User: The target is adenosylcobinamide kinase from a Deltaproteobacteria bacterium.

Target sequence: MAEKEVIFFTGGARSGKSAAAQLEAEGLEGQLVYLATAEVRDDEMADRVKKHQLVRGARWSTLEEPLDLAGALRSIGEDKGGVLVDCLTLWTSNLLERHHGDVDSILAMVDEFISELQKRRLNVVVVTNETGSGIVPIEPLARSFRDLAGTINQRVAAVADRAYLVVSGLPLRLGKS

Starting antibody Fv: VH: EVQLQESGAELMKPGASVKISCKATGYDFTGDSVEWIKQRPGHSLEWIGEIFLPFGKLYYNEKVKGKVTFTADASSNTAYMQLSSLTSEDSAVYYCARYHSGKLYWGQGTTLTVSS VL: DIELTQSPATLSVTPGDSVSLSCRASQSVSSFLHWYQQKSHESPRLLIKYASKLISGIPSRFSGSGSGTDFTLSINSVETEDFGVYFCQQSYRLPITFGGGTKLDIK

The two are predicted to dock like this:
């Protein structure tokens, strides 16, 4: 039985990190789950989600979970080839919004997600940004978002088997000790 | 010390508009959301919506879309909720609630009475 | 919208009794369920966040349990100051919703 892996992808806006992460996940066997942290709120967003599903193809199913990533992973059967989590940056924003700056409650949820990753029940590919790309925070809150996002990214990267920085569509393997 | 002070009680006629204020003291105003909650006498709490100040995001309960407008003034540490086209069904106590350090602080409530 | 159903609607007890209040969600809210107390003519007061986390300053006779769809607020040895209305609230999905409340009355 092949050992399950956690693979971490980061990069800046328009770096090609999502495409690189999708290609990594498509290298796995079996059906794949796209675990989206974006929340569908209207018909325009729903239409965009449907178009993304069609581009990904028949191997992929979509699970939308903006908050409880640990619960989402638990709900996915081990018969799935892998899960692509897209993305931690949006997840960080969602957590800030719903926990209202209660860092202890946020970190407890992060620890639960880390625990699920460490079980290696599933192959998991995780996507994030090195900075808050795609989110335009209003000063003075940019600092606390960056600090929390940095903490989440560091903790997920620390438990990953492989980590990549994507620059101009090219994944660079990051060292792990 | 975190404190929220809402504007005082309002007596309004049908069709008018009213603007309820929620002033914060004792913390950084822009650090989190302001929630607005309605409570009619003898009824449960009803979420009206929120303004999430860190990103300037506005969320309205669909049931009040078109009736309610949220604004904020960072220089005065005050959030506002405007209700338009008032009817007797808008008579209620309106609370603002704000988060600081993971704790939720409530205003004292603003009683709005709409009568002909 | 996620519906929260509280039971019983009214609970009459004698001080010293222990009670449990129920909140059921129409779909899973994970642990994003919170409990409030509201006394007559007062603002609501948060008691429990995230199903089971007691708020600083709330007496330890209050506790919460549950996850997913079924949640319980427990009061061990009710005191006269505990009478009022108790609401559950979910923050898992927008719109945020509240339960209909349980009135805790003195017998």
């Amino acid at each position: 039985m092949a050992e399950k892996e956690v693979i971490f992808f980061t990069g800046g806006a328009r770096s090609g990190k999502s495409a690189a992460a999708q290609l990594e996940a498509e290298g796995l066997e079996g059906q794949l789950v796209y675990l989206a942290t974006a929340e569908v709120r209207d018909d325009e967003m729903a239409d965009r989600v449907k178009k993304h599903q069609l581009v990904r193809g028949a191997r992929w199913s979509t699970l939308e979970e903006p908050l409880d990533l640990a619960g989402a992973l638990r709900s996915i059967g081990e018969d799935k080839g892998g899960v692509l989590v897209d993305c931690l940056t949006l997840w960080t924003s969602n957590l800030l919004e719903r926990h209202h700056g209660d860092v202890d409650s946020i970190l407890a949820m992060v620890d639960e997600f880390i625990s699920e990753l460490q079980k290696r029940r599933l192959n998991v590919v995780v996507v994030t940004n090195e900075t808050g790309s795609g989110i335009v925070p209003i000063e003075p809150l940019a600092r606390s978002f960056r600090d929390l996002a940095g903490t989440i990214n560091q903790r997920v990267a620390a438990v990953a088997d492989r980590a990549y920085l994507v620059v101009s569509g090219l994944p660079l393997r990051l060292g792990k000790s | 010390e975190v404190q929220l002070q809402e504007s005082g009680a309002e007596l309004m006629k049908p069709g008018a508009s009213v603007k309820i204020s929620c002033k914060a003291t004792g913390y950084d105003f822009t650090g989190d959301s302001v929630e607005w909650i309605k409570q009619r006498p003898g009824h449960s709490l009803e979420w009206i919506g929120e303004i999430f100040l860190p990103f300037g995001k506005l969320y309205y309960n669909e049931k009040v879309k078109g009736k309610v407008t949220f604004t904020a003034d960072a220089s005065s540490n005050t959030a506002y909720m405007q209700l338009s086209s008032l009817t007797s069904e808008d008579s209620a106590v309106y609370y603002c609630a704000r988060y600081h350090s993971g704790k939720l602080y409530w205003g004292q409530g603003t009683t709005l009475t709409v009568s002909s | 919208d996620i519906e929260l159903t509280q039971s019983p609607a009214t609970l009459s007890v004698t001080p010293g009794d222990s009670v449990s209040l129920s909140c059921r969600a129409s779909q899973s809210v994970s642990s994003f369920l919170h409990w409030y107390q509201q006394k007559s003519h007062e603002s609501p007061r948060l008691l429990i966040k995230y199903a089971s986390k007691l708020i600083s300053g709330i007496p330890s006779r209050f506790s919460g349990s549950g996850s997913g769809t079924d949640f319980t607020l427990s009061i061990n040895s009710v005191e006269t100051e505990d009478f009022g209305v108790y609401f559950c609230q979910q923050s898992y999905r927008l719109p945020i919703t509240f339960g209909g409340g349980t009135k805790l009355d003195i017998k």

Expert: All structures and outcomes here are predictions from modelled complexes, not measurements.

User: With each chain numbered sequentially, H: for heavy, L: for light and no prefix for the target, what does L:Y92->W do in CDR-L3?

Expert: The starting design has no reliable pose, so the tyrosine has no assignable contacts. The swap is predicted to be deleterious and is dropped. The mutant's placement is also uncertain, leaving the cause open.

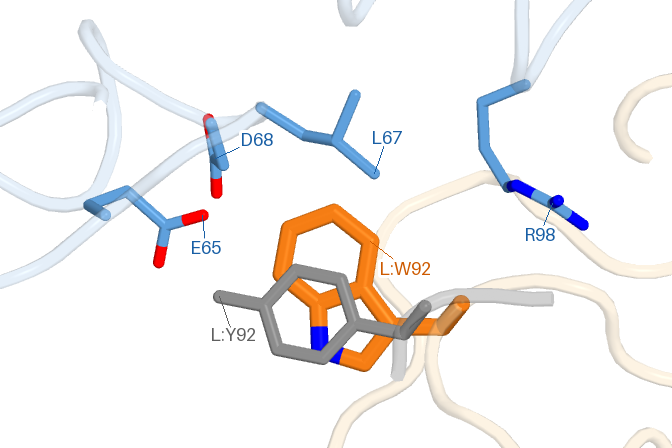
L:Y92->W near E65, L67, D68 and R98, with old side chains gray, new ones orange and target residues blue. Dashes in these pictures mark polar contacts in a single prediction; the description keeps to bonds found in a majority of the models.

User: What about L:L94->Y in the same loop?

Expert: This leucine's contacts are likewise unknown. The modelled interface improves, and the mutant becomes the parent sequence. A credible pose emerges, with the tyrosine lying against E39, R41 and R98 and hydrogen-bonding to E97 and R98. A ring with a hydroxyl probably suits this charged patch better than a purely nonpolar side chain.

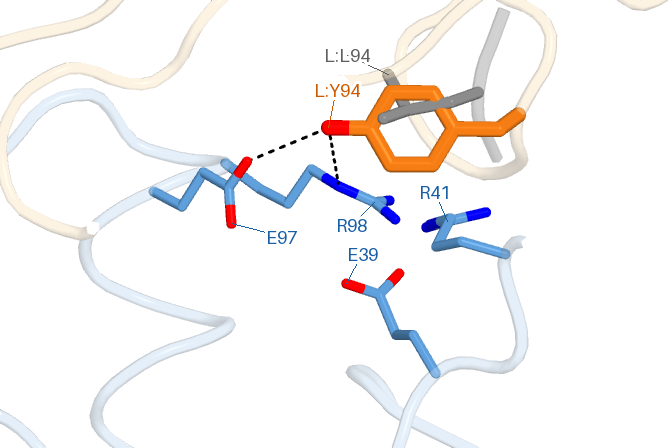
L:L94->Y beside E39, R41, E97 and R98.

User: And L:Y50->L in CDR-L2?

Expert: The tyrosine hydrogen-bonds to the R98 backbone and rests on H99. The swap is predicted to be strongly deleterious, so the tyrosine stays. The pose becomes unreliable, plausibly because leucine offers neither the hydroxyl nor the flat ring.

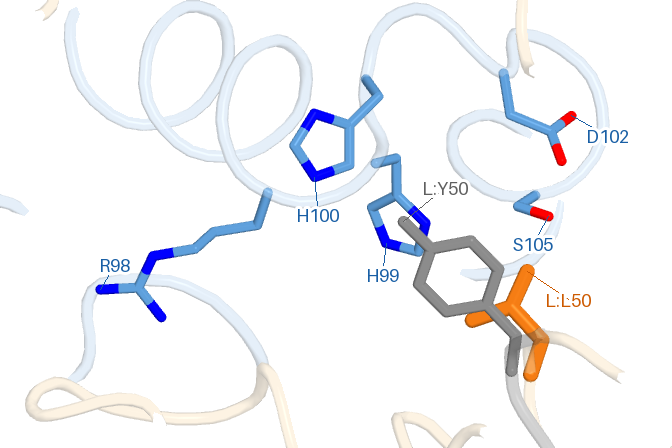
L:Y50->L overlaid on the parent's pose near R98, H99 and H100.

User: How does L:K53->Q/L:R93->H fare?

Expert: L:K53 in CDR-L2 grazes S105, while L:R93 in CDR-L3 forms a salt bridge with E65 and leans on P66. The modelled interface deteriorates sharply, and neither swap is kept. No dependable pose remains. Removing two positive charges facing an acidic surface may be responsible, though their effects are not separated.

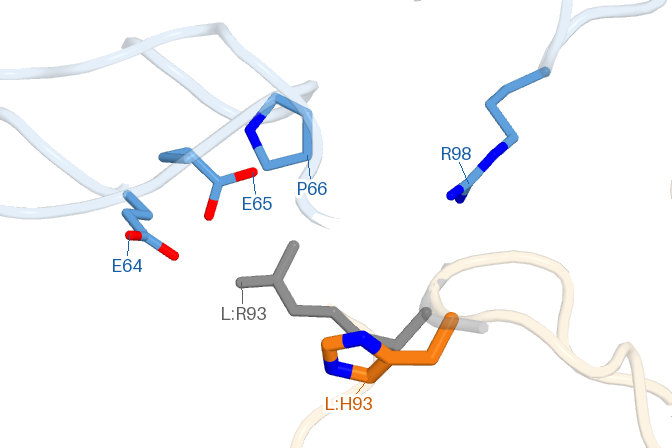
L:R93->H near E64, E65 and P66.

User: On the heavy chain, what about H:D28->Y/H:Y59->I?

Expert: H:D28 in CDR-H1 has no lasting contact. H:Y59 in CDR-H2 sits against R41 and E97 and hydrogen-bonds to the latter. The pair is predicted to be highly deleterious and is discarded. The model cannot place the mutant reliably; losing the tyrosine's contacts is a plausible but unisolated cause.

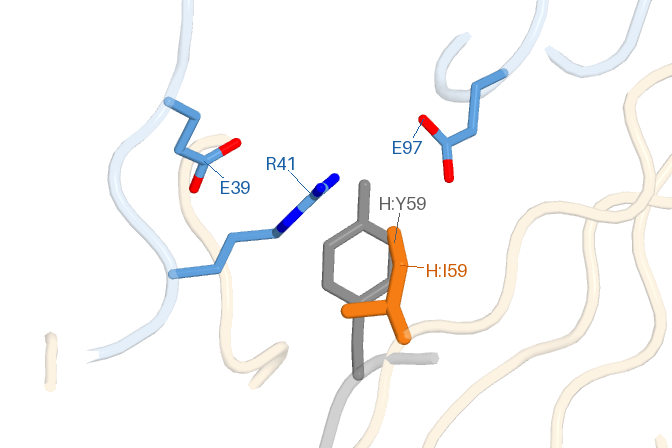
H:Y59->I near E39, R41 and E97.

User: What happens with H:Y99->A/L:Y92->R?

Expert: H:Y99 in CDR-H3 rests on target H100. L:Y92 hydrogen-bonds to E65, contacts L67 and bonds to R98 through its backbone. The modelled interface deteriorates greatly, so both tyrosines stay. The pose is uncertain, perhaps because two aromatic contacts disappear together.

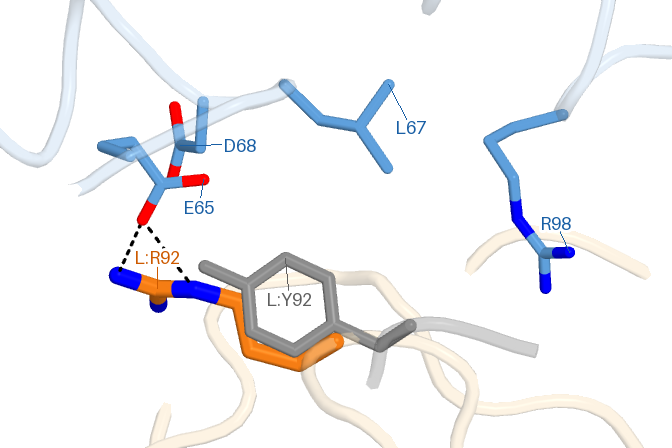
L:Y92->R near E65, L67, D68 and R98.

User: And H:Y59->L/L:Y94->D?

Expert: Both tyrosines touch R41 and hydrogen-bond to E97, and L:Y94 also engages E39 and R98. The prediction is strongly deleterious, leaving the parent sequence unchanged. No convincing pose forms. Leucine cannot replace the hydroxyl, and a short aspartate may be repelled by the glutamates, so either could contribute.

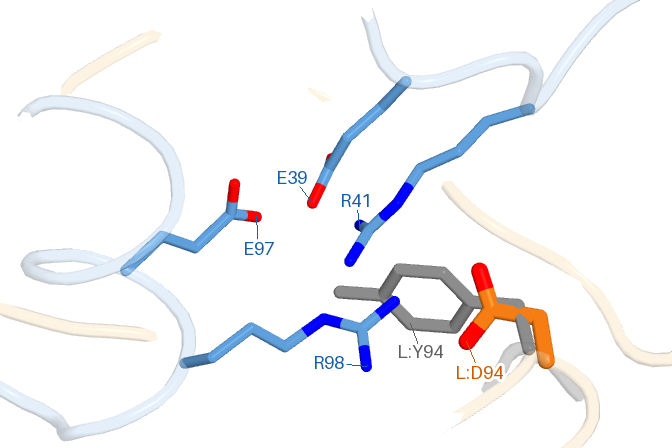
L:Y94->D beside E39, R41, E97 and R98.

User: What does L:S91->T/L:I96->Y do in CDR-L3?

Expert: The serine's backbone hydrogen-bonds to R98, while the isoleucine makes no persistent contact. The pair is predicted to be beneficial and joins the parent sequence. Threonine keeps the backbone bond, and the tyrosine both lies against R98 and hydrogen-bonds to it, although H:F55 loses contact with L141. Enclosing the arginine more fully may explain the pair's gain.

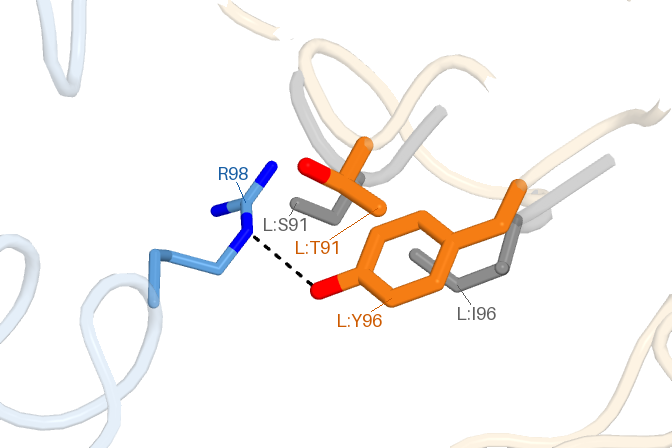
L:S91->T/L:I96->Y around R98.

User: How about H:Y99->W/H:H100->D in CDR-H3?

Expert: H:Y99 lies against target H100, whereas the binder's own H:H100 has no regular partner. The modelled interface improves, and both swaps carry forward. Tryptophan retains the contact and adds a hydrogen bond to that histidine, while aspartate stays unengaged. The broad indole with its NH donor offers a likely explanation, but the aspartate could act indirectly.

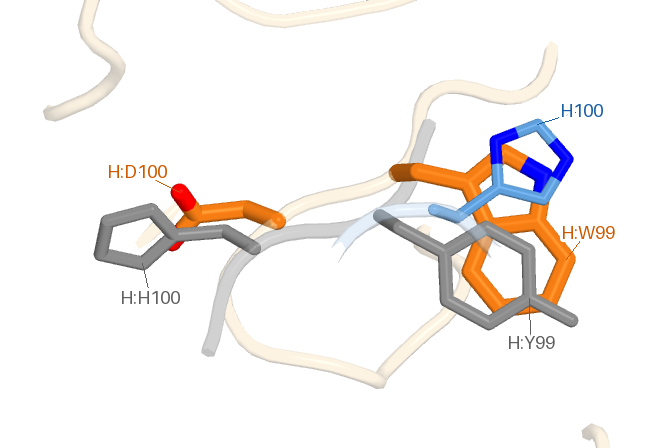
H:Y99->W/H:H100->D near target H100.

User: And H:F55->L/H:K57->N in CDR-H2?

Expert: In this parent sequence, H:F55 again touches L141. H:K57 forms a salt bridge with E97 but lies near the positive R41. The prediction is beneficial, and both swaps are adopted. Leucine only brushes S93 and V136, while asparagine hydrogen-bonds to E97. Keeping that partner without repelling R41 may account for the pair's advantage.

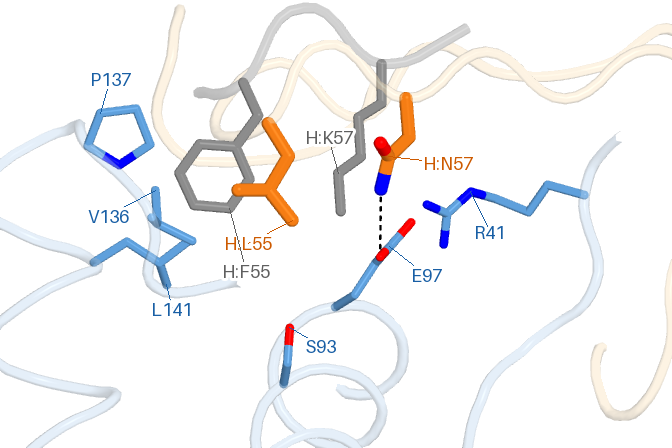
H:F55->L/H:K57->N among R41, S93, E97, V136 and L141.

User: What about H:G31->L/H:D32->G in CDR-H1?

Expert: H:G31 has no stable contact, while H:D32 touches and hydrogen-bonds to H100. The modelled interface deteriorates badly, and the pair is rejected. Leucine skims P140 and L141, and the new glycine holds nothing. The H:N57 bond to E97 and a salt bridge from L:K53 to D102 also vanish, suggesting that the disturbance spreads.

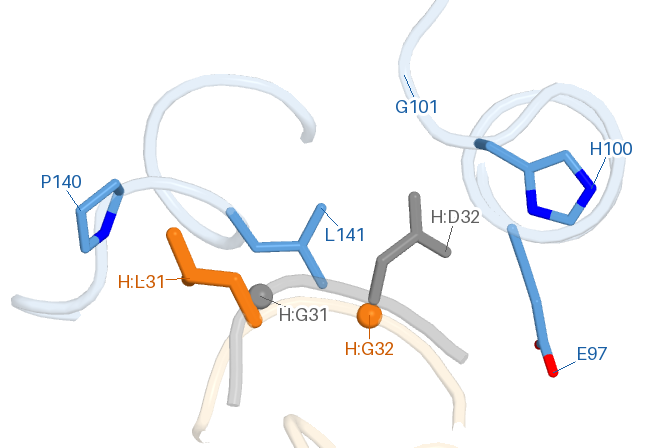
H:G31->L/H:D32->G near H100, P140 and L141.

User: What if the pair is H:G31->L/L:R93->G?

Expert: The glycine is unengaged, and the arginine pairs with E65. This mutant is predicted to be deleterious and is set aside. Leucine settles against P140, but the salt bridge goes, as does the L:Y92 contact with D68. The added nonpolar contact apparently cannot make up for those losses.

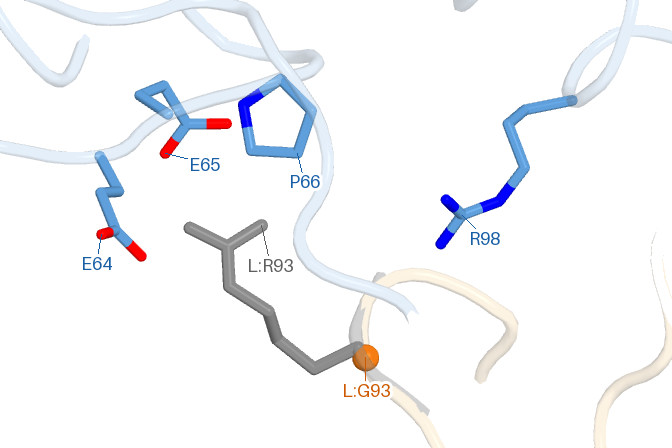
L:R93->G near E64, E65 and P66.

User: And H:G31->L/H:S33->T?

Expert: Beside the unengaged glycine, H:S33 makes only glancing contact with H100. The prediction is neutral, so the parent sequence stands. Leucine grazes I138, threonine rests on H100, and H:G102 gains a backbone-to-backbone hydrogen bond with H100. Leucine's tolerance here suggests that its partner swaps drive the two preceding losses.

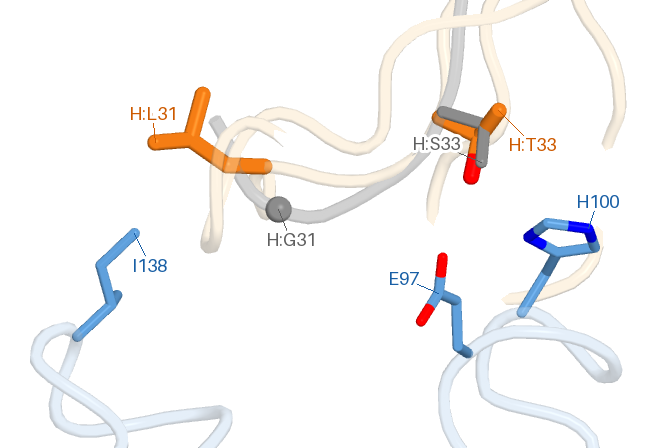
H:G31->L/H:S33->T near E97, H100 and I138.

User: What does H:K103->E/H:L104->K do in CDR-H3?

Expert: Neither original residue contacts the target consistently. The modelled interface deteriorates, and both swaps are dropped. The replacements make no steady contact either. L:Y50 gains a bond to the H99 backbone, but H:N57 loses its E97 bond and L:Y92 its packing against E65. Any effect appears indirect, perhaps through loop shape.

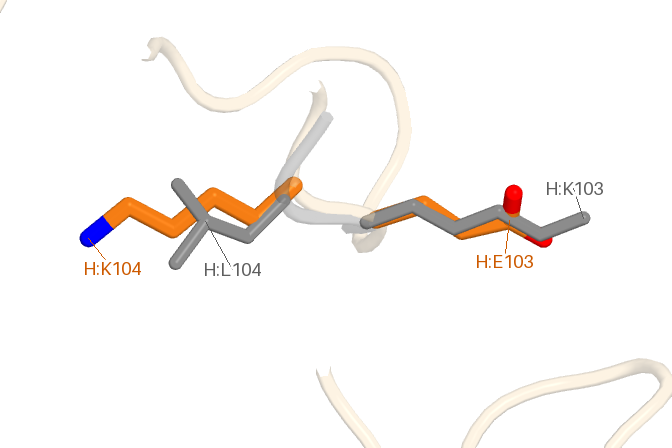
H:K103->E/H:L104->K, with no target residue close enough to draw.

User: How does H:D32->G/H:P54->L fare?

Expert: H:D32 hydrogen-bonds to H100, and H:P54 in CDR-H2 sits against L141. The pair is predicted to be severely deleterious and is not kept. No trustworthy pose remains. Both mutants lacking H:D32 do badly, suggesting that its bond matters, though replacing the rigid proline may also hurt.

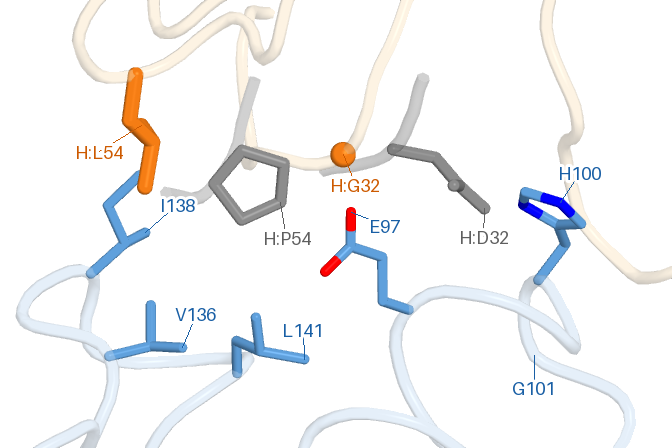
H:D32->G/H:P54->L overlaid on the parent's pose near E97, H100 and L141.

User: What about H:S33->I alone?

Expert: The serine just brushes H100. The modelled interface deteriorates sharply, so serine stays. Isoleucine presses against E97 and H100, while H:D32 loses its hold on H100 and H:P54 leaves L141. With threonine tolerated earlier, this larger, nonpolar side chain probably crowds a tight polar site.

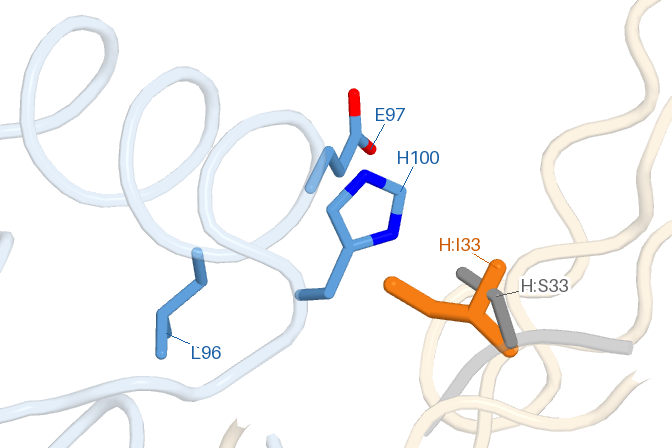
H:S33->I near L96, E97 and H100, with the parent overlaid on the mutant's pose.

User: Which design comes out best, and what does this target want?

Expert: The best carries H:F55->L/H:K57->N/H:Y99->W/H:H100->D/L:S91->T/L:L94->Y/L:I96->Y. Its predicted interface is well defined and far better than the start's.

Final sequence: VH: EVQLQESGAELMKPGASVKISCKATGYDFTGDSVEWIKQRPGHSLEWIGEIFLPLGNLYYNEKVKGKVTFTADASSNTAYMQLSSLTSEDSAVYYCARWDSGKLYWGQGTTLTVSS VL: DIELTQSPATLSVTPGDSVSLSCRASQSVSSFLHWYQQKSHESPRLLIKYASKLISGIPSRFSGSGSGTDFTLSINSVETEDFGVYFCQQTYRYPYTFGGGTKLDIK

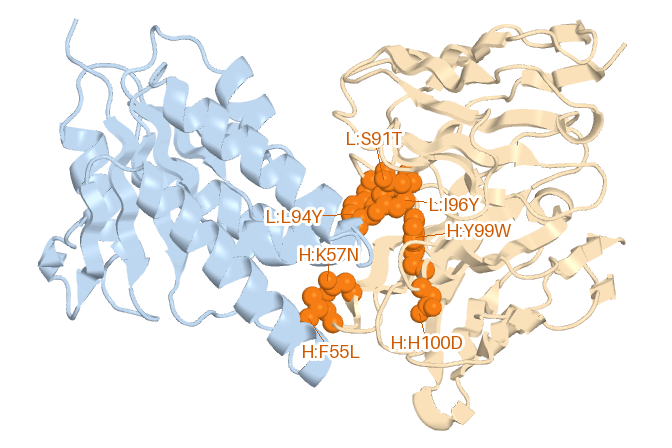
The whole final complex, with the target pale blue, the binder pale orange and changed side chains as orange spheres.

The predictions favor hydrogen-bonding aromatics around E97 to H100, a helix end and the adjoining loop. Tyrosines at L:50, L:94 and L:96 engage R98, H:Y59 engages E97, and H:W99 meets H100 alongside the carboxylate of H:D32. Only L:Y50 and L:Y94 are supported by single swaps among these.

Around that core, the models favor L:Y92 and a positive L:R93 at E65, lysines at L:49 and L:53 facing D102, and neutral, polar H:N57 between E97 and R41. Nonpolar H:F52 and H:P54 cover L141, while L:F32 contacts L67, H99 and M109.

They disfavor replacing the contacting tyrosines with aliphatic or charged residues, removing the charged partners of E65 and H100, and adding bulk beyond threonine at H:33. Extra contact offers no predicted gain when it displaces an established polar network.